Student: The target is an MmcQ/YjbR family DNA-binding protein, with this sequence: MADRPARPADVHEIAASMPHTTKVEGPKGNAIYQVGGKSFVYFRTPQPDAADPDTGERYPDVIMIWVGSEEDKLALLQDPRSLFFTTDRFTDHPSILLRASRIGGIGVTELTELIQDAWLAQASKRRAQRWLDEQPSASAAPTPRE

The starting design is a 74-residue minibinder: SISIAEFRAERTPRAARLLAGPPSLEEGAAFLRARLAELGGFPSFDSDDDEAGNRDQLAIFITELLTHLEEELQ

Modelled complex:
Amino acid sequence: MADRPARPADVHEIAASMPHTTKVEGPKGNAIYQVGGKSFVYFRTPQPDAADPDTGERYPDVIMIWVGSEEDKLALLQDPRSLFFTTDRFTDHPSILLRASRIGGIGVTELTELIQDAWLAQASKRRAQRWLDEQPSASAAPTPRE
Amino acid sequence: SISIAEFRAERTPRAARLLAGPPSLEEGAAFLRARLAELGGFPSFDSDDDEAGNRDQLAIFITELLTHLEEELQ
């Protein structure tokens, strides 16, 4: 069976499943998932940096997901599916953006790995290593989405 | 830590602000702009200290809150 398309609810479920994760709320009640006070998934409110370039309408559904390296960010930005983006505000920031309305362009397995990598990037080194040690396989290997 | 007696004193800066009421939207926005400036922007890939994650979340939160306050000021 091929991997099913991801849904926005999967982001909440996967992020909340990670150890030591706290859900907090942004200015409009928007969900933010943190480990040790560091955000790894942030449901953004509409912001001027993330808007339709033709109409100026701010995207209502941007999800920010942290990344562990500049190389990983660049690879996602160059993905031919064009689901991942960044903005002038976040060019050098260790994050990648995607829209909830387009999340079905990736499978739930790929989304799971993306969010696990975000958590690993923001967790303390001890917590990250413990999580990696507890996995039944070499989950620290390059992502299978290649 | 700060004593409970200090929080009860009506002359503390916190107590004075509560008695004076909430700041205007303009005052609130100015305060948040100053806080954002003090944070020095968003962390980069090179920011690896313990405080970078806290600054990161706070900078993003303040930026979003400012957007919504500025909409109300229109």
């Amino acid at each position: 069976m091929a991997d099913r398309p991801a849904r926005p609810a999967d982001v909440h479920e996967i992020a909340a499943s990670m150890p030591h994760t706290t859900k907090v709320e942004g200015p409009k009640g928007n969900a933010i998932y943190q480990v040790g006070g560091k955000s790894f998934v942030y449901f953004r409110t509409p912001q001027p940096d993330a808007a339709d370039p033709d109409t100026g309408e701010r995207y209502p559904d941007v999800i920010m997901i942290w990344v562990g390296s500049e190389e990983d960010k660049l690879a996602l930005l160059q993905d031919p599916r064009s689901l991942f983006f960044t903005t002038d505000r976040f060019t050098d920031h260790p994050s990648i953006l995607l829209r909830a309305s387009r999340i079905g362009g990736i499978g739930v397995t790929e989304l799971t790995e993306l969010i696990q990598d975000a958590w690993l990037a923001q967790a303390s080194k001890r917590r990250a290593q413990r999580w990696l040690d507890e996995q039944p396989s070499a989950s620290a290997a390059p992502t299978p989405r290649e | 830590s700060i004593s409970i007696a200090e929080f009860r004193a009506e002359r503390t800066p916190r107590a004075a602000r509560l008695l004076a009421g909430p700041p205007s939207l303009e005052e609130g926005a100015a305060f948040l702009r100053a806080r954002l400036a003090e944070l020095g922007g968003f962390p980069s890939f090179d920011s690896d200290d313990d405080e970078a994650g806290n600054r990161d979340q706070l900078a993003i939160f303040i930026t979003e809150l400012l957007t919504h306050l500025e909409e109300e000021l229109q």

What site does it cover?

Tutor: The site spans target strands bearing Y42 and W66 and the surrounding loops, including those with P27, T45 and H93. The binder lays helix 4 across it and adds F42 and F45 from a loop. All structures and outcomes here are computed rather than measured, so real binding may differ.

Student: Is the variant with Q57→M and T63→K predicted to be the better binder?

Tutor: No, it is predicted to be worse, so the starting design remains our reference, the best so far. Both positions lie in helix 4. M57 trades glutamine's contact with target S39 for packing against target I32 and Y42. T63 only grazes target R89, whereas K63 brings a positive charge up against it. Repulsion is a plausible cost, though either substitution could be responsible.

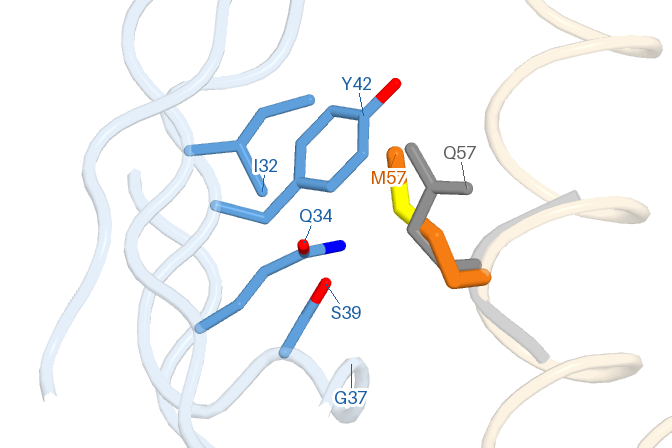
Q57→M near target I32, S39 and Y42, with the old side chain gray, the new one orange and target residues blue. The close-ups each come from a single predicted structure, whose polar contacts are dashed; only those that persist from model to model count as bonds in the text.

Student: With T63→D and E64→F, does the binder become less sticky toward the target?

Tutor: Yes, far less sticky in the prediction, with no reliable bound arrangement. In the reference, E64 on helix 4 hydrogen-bonds to target N30, Y42 and T45, including the T45 backbone. Phenylalanine cannot make those bonds, which is the likely problem, although D63 may contribute.

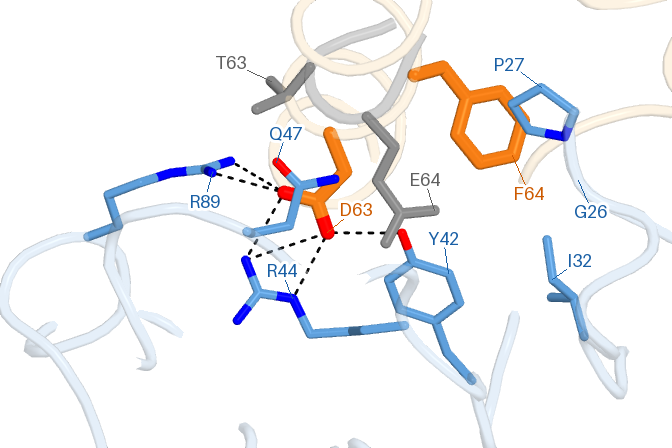
E64→F and T63→D with target P27, Y42, R44, Q47 and R89.

Student: Any binding benefit from F61→L with E64→Y?

Tutor: None. The pair is a large predicted liability, and the binder cannot be placed with confidence. F61, also on helix 4, normally rests against target G26 and P27, and leucine offers a smaller surface. Tyrosine has a hydroxyl, but its bulky, neutral ring probably cannot reproduce the hydrogen bonds of E64's carboxylate.

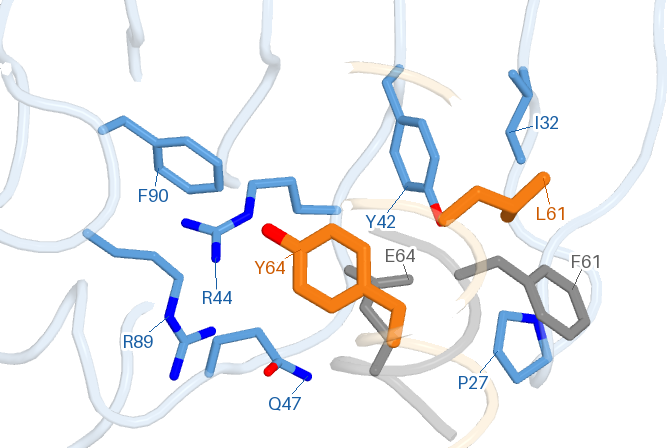
E64→Y and F61→L laid onto the reference pose, with target P27, Y42, R44 and Q47.

Student: Would F45→D with H68→S help or hurt the interaction?

Tutor: It is expected to hurt badly, leaving the binding geometry uncertain. The binder's F45 nestles among target V67, S69, E70, K73, D92, H93 and P94. Aspartate would remove that ring and put a negative charge near acidic neighbors. On helix 4, serine may be too short to replace H68, which leans on target K28 and hydrogen-bonds to target T45.

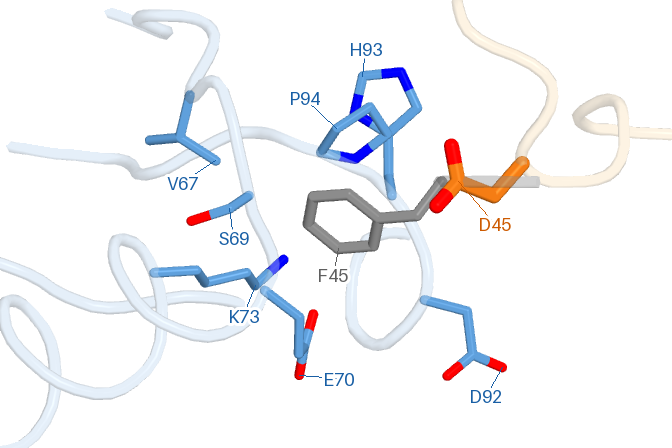
F45→D among target V67, E70, K73, H93 and P94.

Student: What would you expect T12→S and Q57→D to do to the strength of binding?

Tutor: Probably strengthen it greatly, according to the prediction, and this design becomes the reference. T12, in a binder loop, has no lasting target contact, while S12 hydrogen-bonds to the backbone of target G26 and pairs backbone to backbone with target P27. Where Q57 simply rests against target S39, D57 hydrogen-bonds to it and to target Q34. Both smaller side chains appear to fit their polar partners, so the credit cannot be divided.

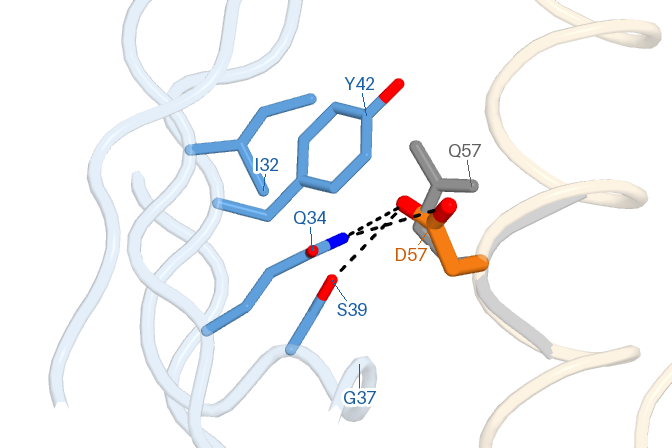
Q57→D beside target Q34 and S39.

Student: Would adding T63→E and H68→T make a stronger or a weaker candidate?

Tutor: Much weaker, it seems from the prediction. E63 turns threonine's packing against target R89 into a salt bridge, but T68 loses histidine's hydrogen bond and packing with target T45. The binder's S12 also loses its bonds to the target backbone. An attractive charge pair apparently cannot offset those losses.

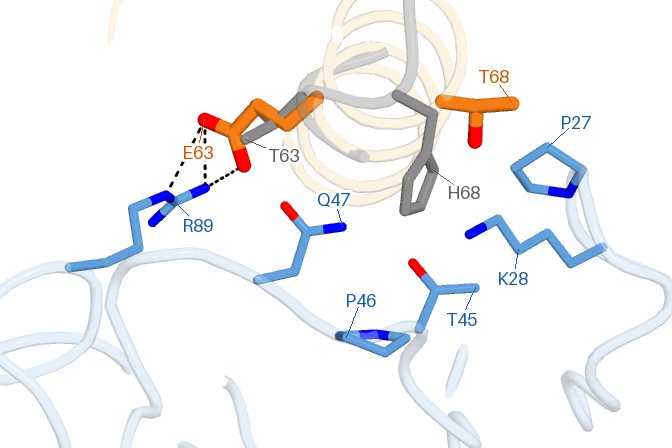
H68→T and T63→E with target K28, T45 and R89.

Student: Is the variant with R11→Q and P43→A predicted to bind better?

Tutor: Yes, it is predicted to be better, and both loop substitutions join the reference. R11 holds a positive charge near target K28, whereas neutral Q11 keeps the packing and adds a hydrogen bond. The binder's S12 and A15 also settle against target P27, although its D56 loses a hydrogen bond to target W66. Position 43 only skims the target either way, so relief of repulsion is the likelier explanation, but it is not isolated.

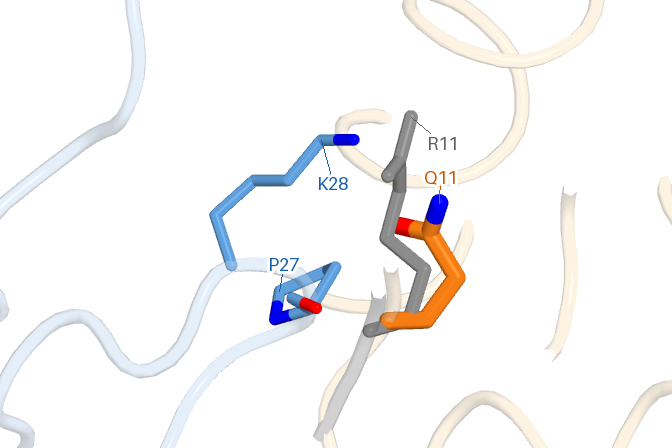
R11→Q beside target P27 and K28.

Student: With S12→F and H68→E, does the binder become less sticky?

Tutor: Yes, it is modelled as far less sticky. F12 has no stable target contact, giving up serine's bonds to target G26 and P27. E68 gains a salt bridge with target K28 but loses the hydrogen bond to target T45. Here too, the new charge pair seems worth less than what is lost.

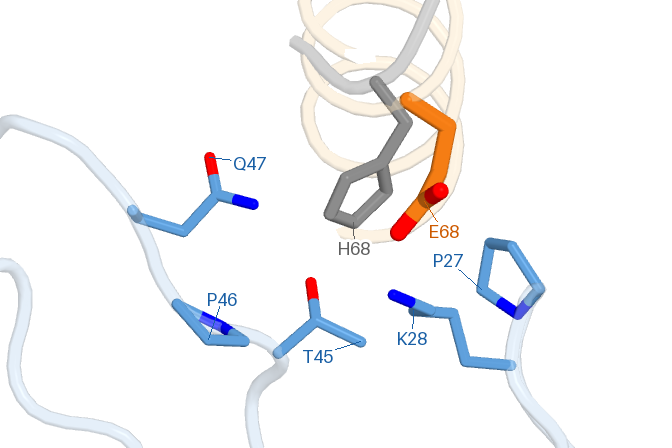
H68→E near target K28 and T45.

Student: Any binding benefit from S44→F with E64→L?

Tutor: None. It is a severe predicted liability, with no dependable docking position. S44 is a loop residue that only brushes target D92 and P94, so what a ring does there is unclear. Leucine's side chain cannot form any of E64's hydrogen bonds, making it the more obvious suspect.

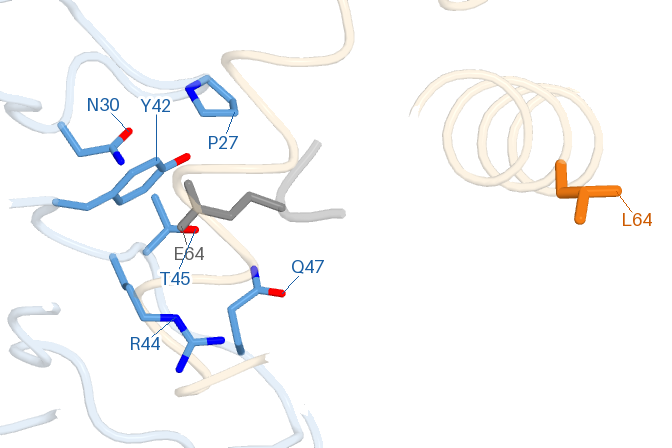
E64→L laid onto the reference pose, with target N30, Y42 and T45.

Student: Would P23→D and D50→E help or hurt?

Tutor: Neither, really. Predicted binding is about the same, and the reference stays. Both are loop positions without persistent target contacts. D23 remains uninvolved, and the longer E50 only just reaches target K38, presumably too lightly to matter.

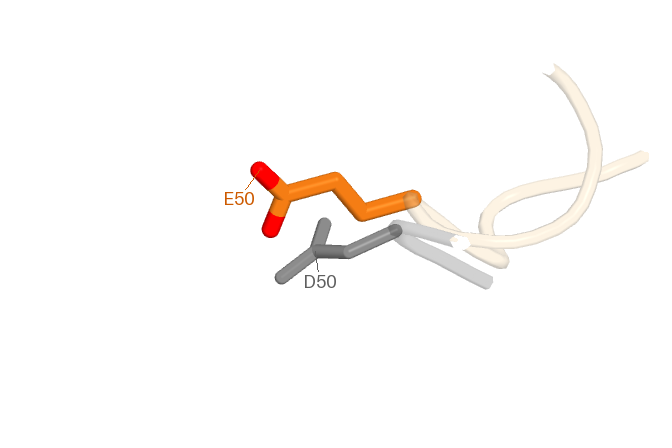
D50→E, with no target residue close enough to be drawn.

Student: What would you expect from P13→I and L65→V?

Tutor: I would expect much weaker binding. In helix 2, I13 loses proline's faint contact with target E25. In helix 4, V65 still meets target P27, as leucine does. Nearby, however, the binder's Q11 and S12 lose their hydrogen bonds to the target. Proline may hold that loop in shape, or leucine's longer reach may support the fit.

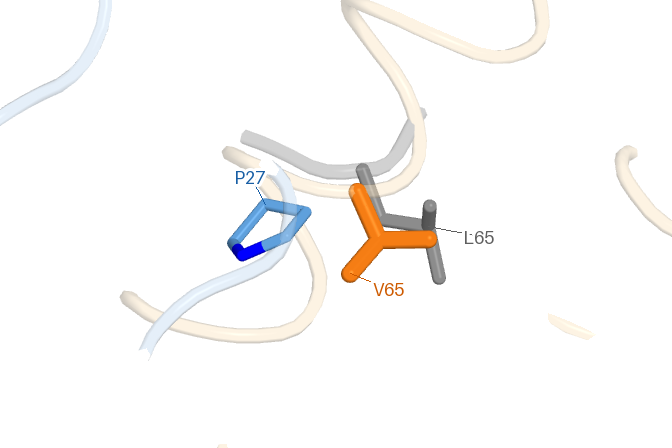
L65→V beside target P27.

Student: Would F61→L with E64→F be a stronger or a weaker candidate?

Tutor: Far weaker, the prediction suggests, and no trustworthy complex emerges. The design removes both the ring lying against target G26 and P27 and the carboxylate bonded to target N30, Y42 and T45. Every replacement of E64 so far ends this way, which points to that glutamate, although it never changes alone.

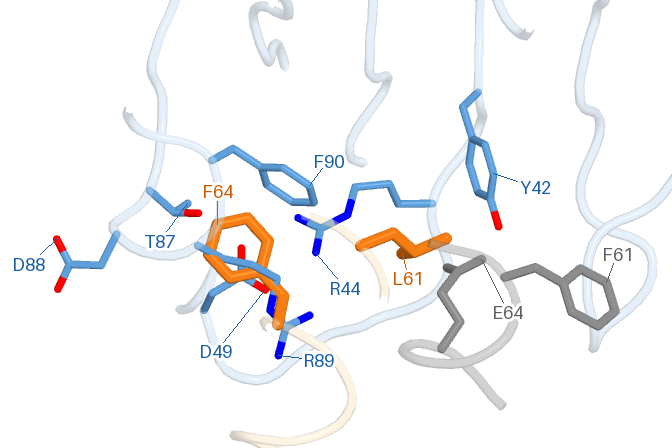
E64→F and F61→L laid onto the reference pose, with target Y42, R44, R89 and F90.

Student: Is the variant with S44→K and H68→N predicted to be the better binder?

Tutor: No, it is predicted to be worse. K44 stays at the fringe of target D92 and P94, like serine. N68 makes only glancing contacts, losing histidine's packing with target K28 and its hydrogen bond to target T45. Being polar may not suffice at position 68 without the reach and shape to match.

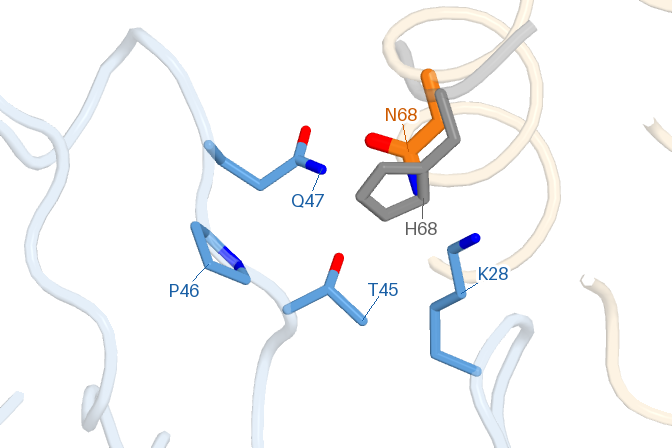
H68→N near target K28, T45, P46 and Q47.

Student: With L65→I and H68→Y, does the binder lose stickiness?

Tutor: Yes, it is predicted to lose a great deal. The local contacts do not explain this: I65 still touches target P27, and Y68 keeps the interactions with target K28 and T45 while adding a hydrogen bond to the backbone of target P46. Elsewhere, the binder's Q11 and S12 lose their hydrogen bonds, so the larger ring or altered branching may disturb the neighboring fit.

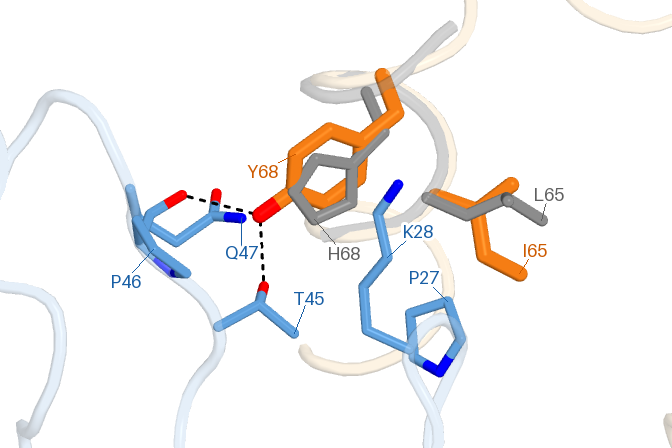
H68→Y and L65→I with target P27, K28, T45 and P46.

Student: Any binding benefit from S12→E with I60→Y?

Tutor: None. The computed penalty is large. E12 gives up serine's hold on target G26 and P27. On helix 4, I60 sits against the target's aromatic Y42, W66 and F90. Y60 loses target W66, while reaching target M64 and hydrogen-bonding to target R44. Either new side chain may be too large for its place.

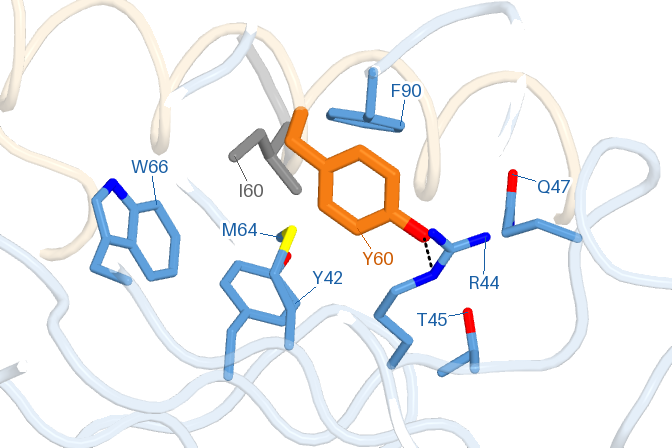
I60→Y among target Y42, R44, M64, W66 and F90.

Student: Would Q11→Y and R14→Y help or hurt the interaction?

Tutor: Neither, really. The prediction is comparable, so the reference stands. Y11 replaces glutamine's hydrogen bond to target K28 with packing across target P27 and K28. In helix 2, Y14 loses only arginine's marginal contact with target E25. This suggests that avoiding positive charge at position 11 matters more than that particular bond.

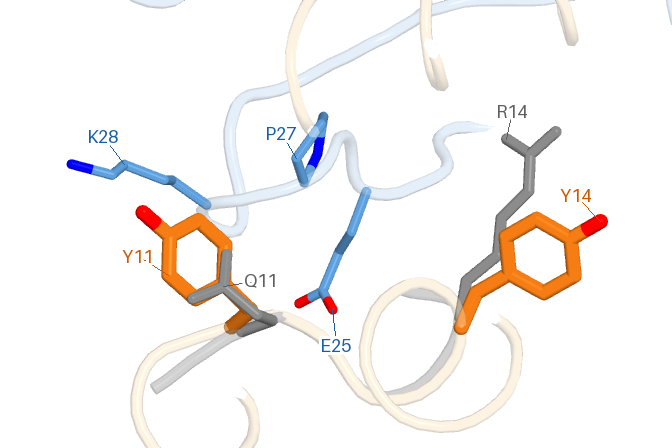
Q11→Y and R14→Y with target E25, P27 and K28.

Student: Which design comes out best overall?

Tutor: The one carrying R11→Q, T12→S, P43→A and Q57→D, which is predicted to bind far better than the start and has a confidently modelled interface: SISIAEFRAEQSPRAARLLAGPPSLEEGAAFLRARLAELGGFASFDSDDDEAGNRDDLAIFITELLTHLEEELQ

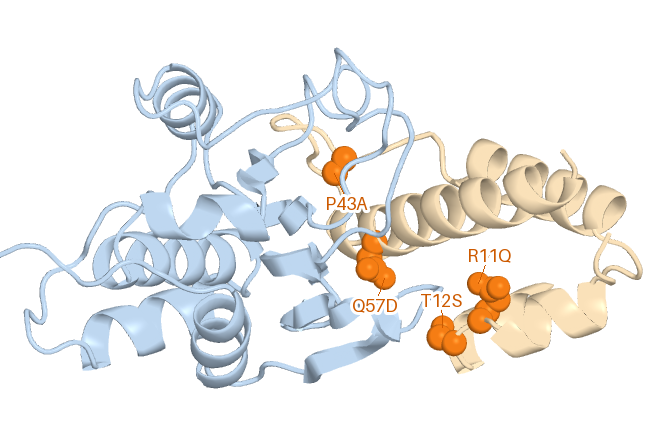
The final complex, with the target pale blue, the binder pale orange and side chains that differ from the start as orange spheres.

Student: So what does this target want from a binder?

Tutor: The predictions favor an interface built on helix 4, with glutamate at 64 bonding to target N30, Y42 and T45, aspartate at 57 facing target Q34 and S39, and histidine at 68 by target K28 and T45. They favor keeping the binder's hydrophobic I60 against the target's aromatic patch, F61 and L65 against target P27, and F45 near target H93. The binder's F42, D56, T67 and E71 also make contacts, but remain untested.

Opposite the target's G26 to K28 stretch, the predictions prefer a small serine at 12 and an uncharged residue at 11, while binder positions 14, 23 and 50 appear tolerant. They argue against hydrophobic or aromatic replacements at 64, bulky residues at 12, positive charges beside target K28 or R89, and salt bridges gained at the expense of existing hydrogen bonds. Since the substitutions all come in pairs, each preference for a single position remains an inference.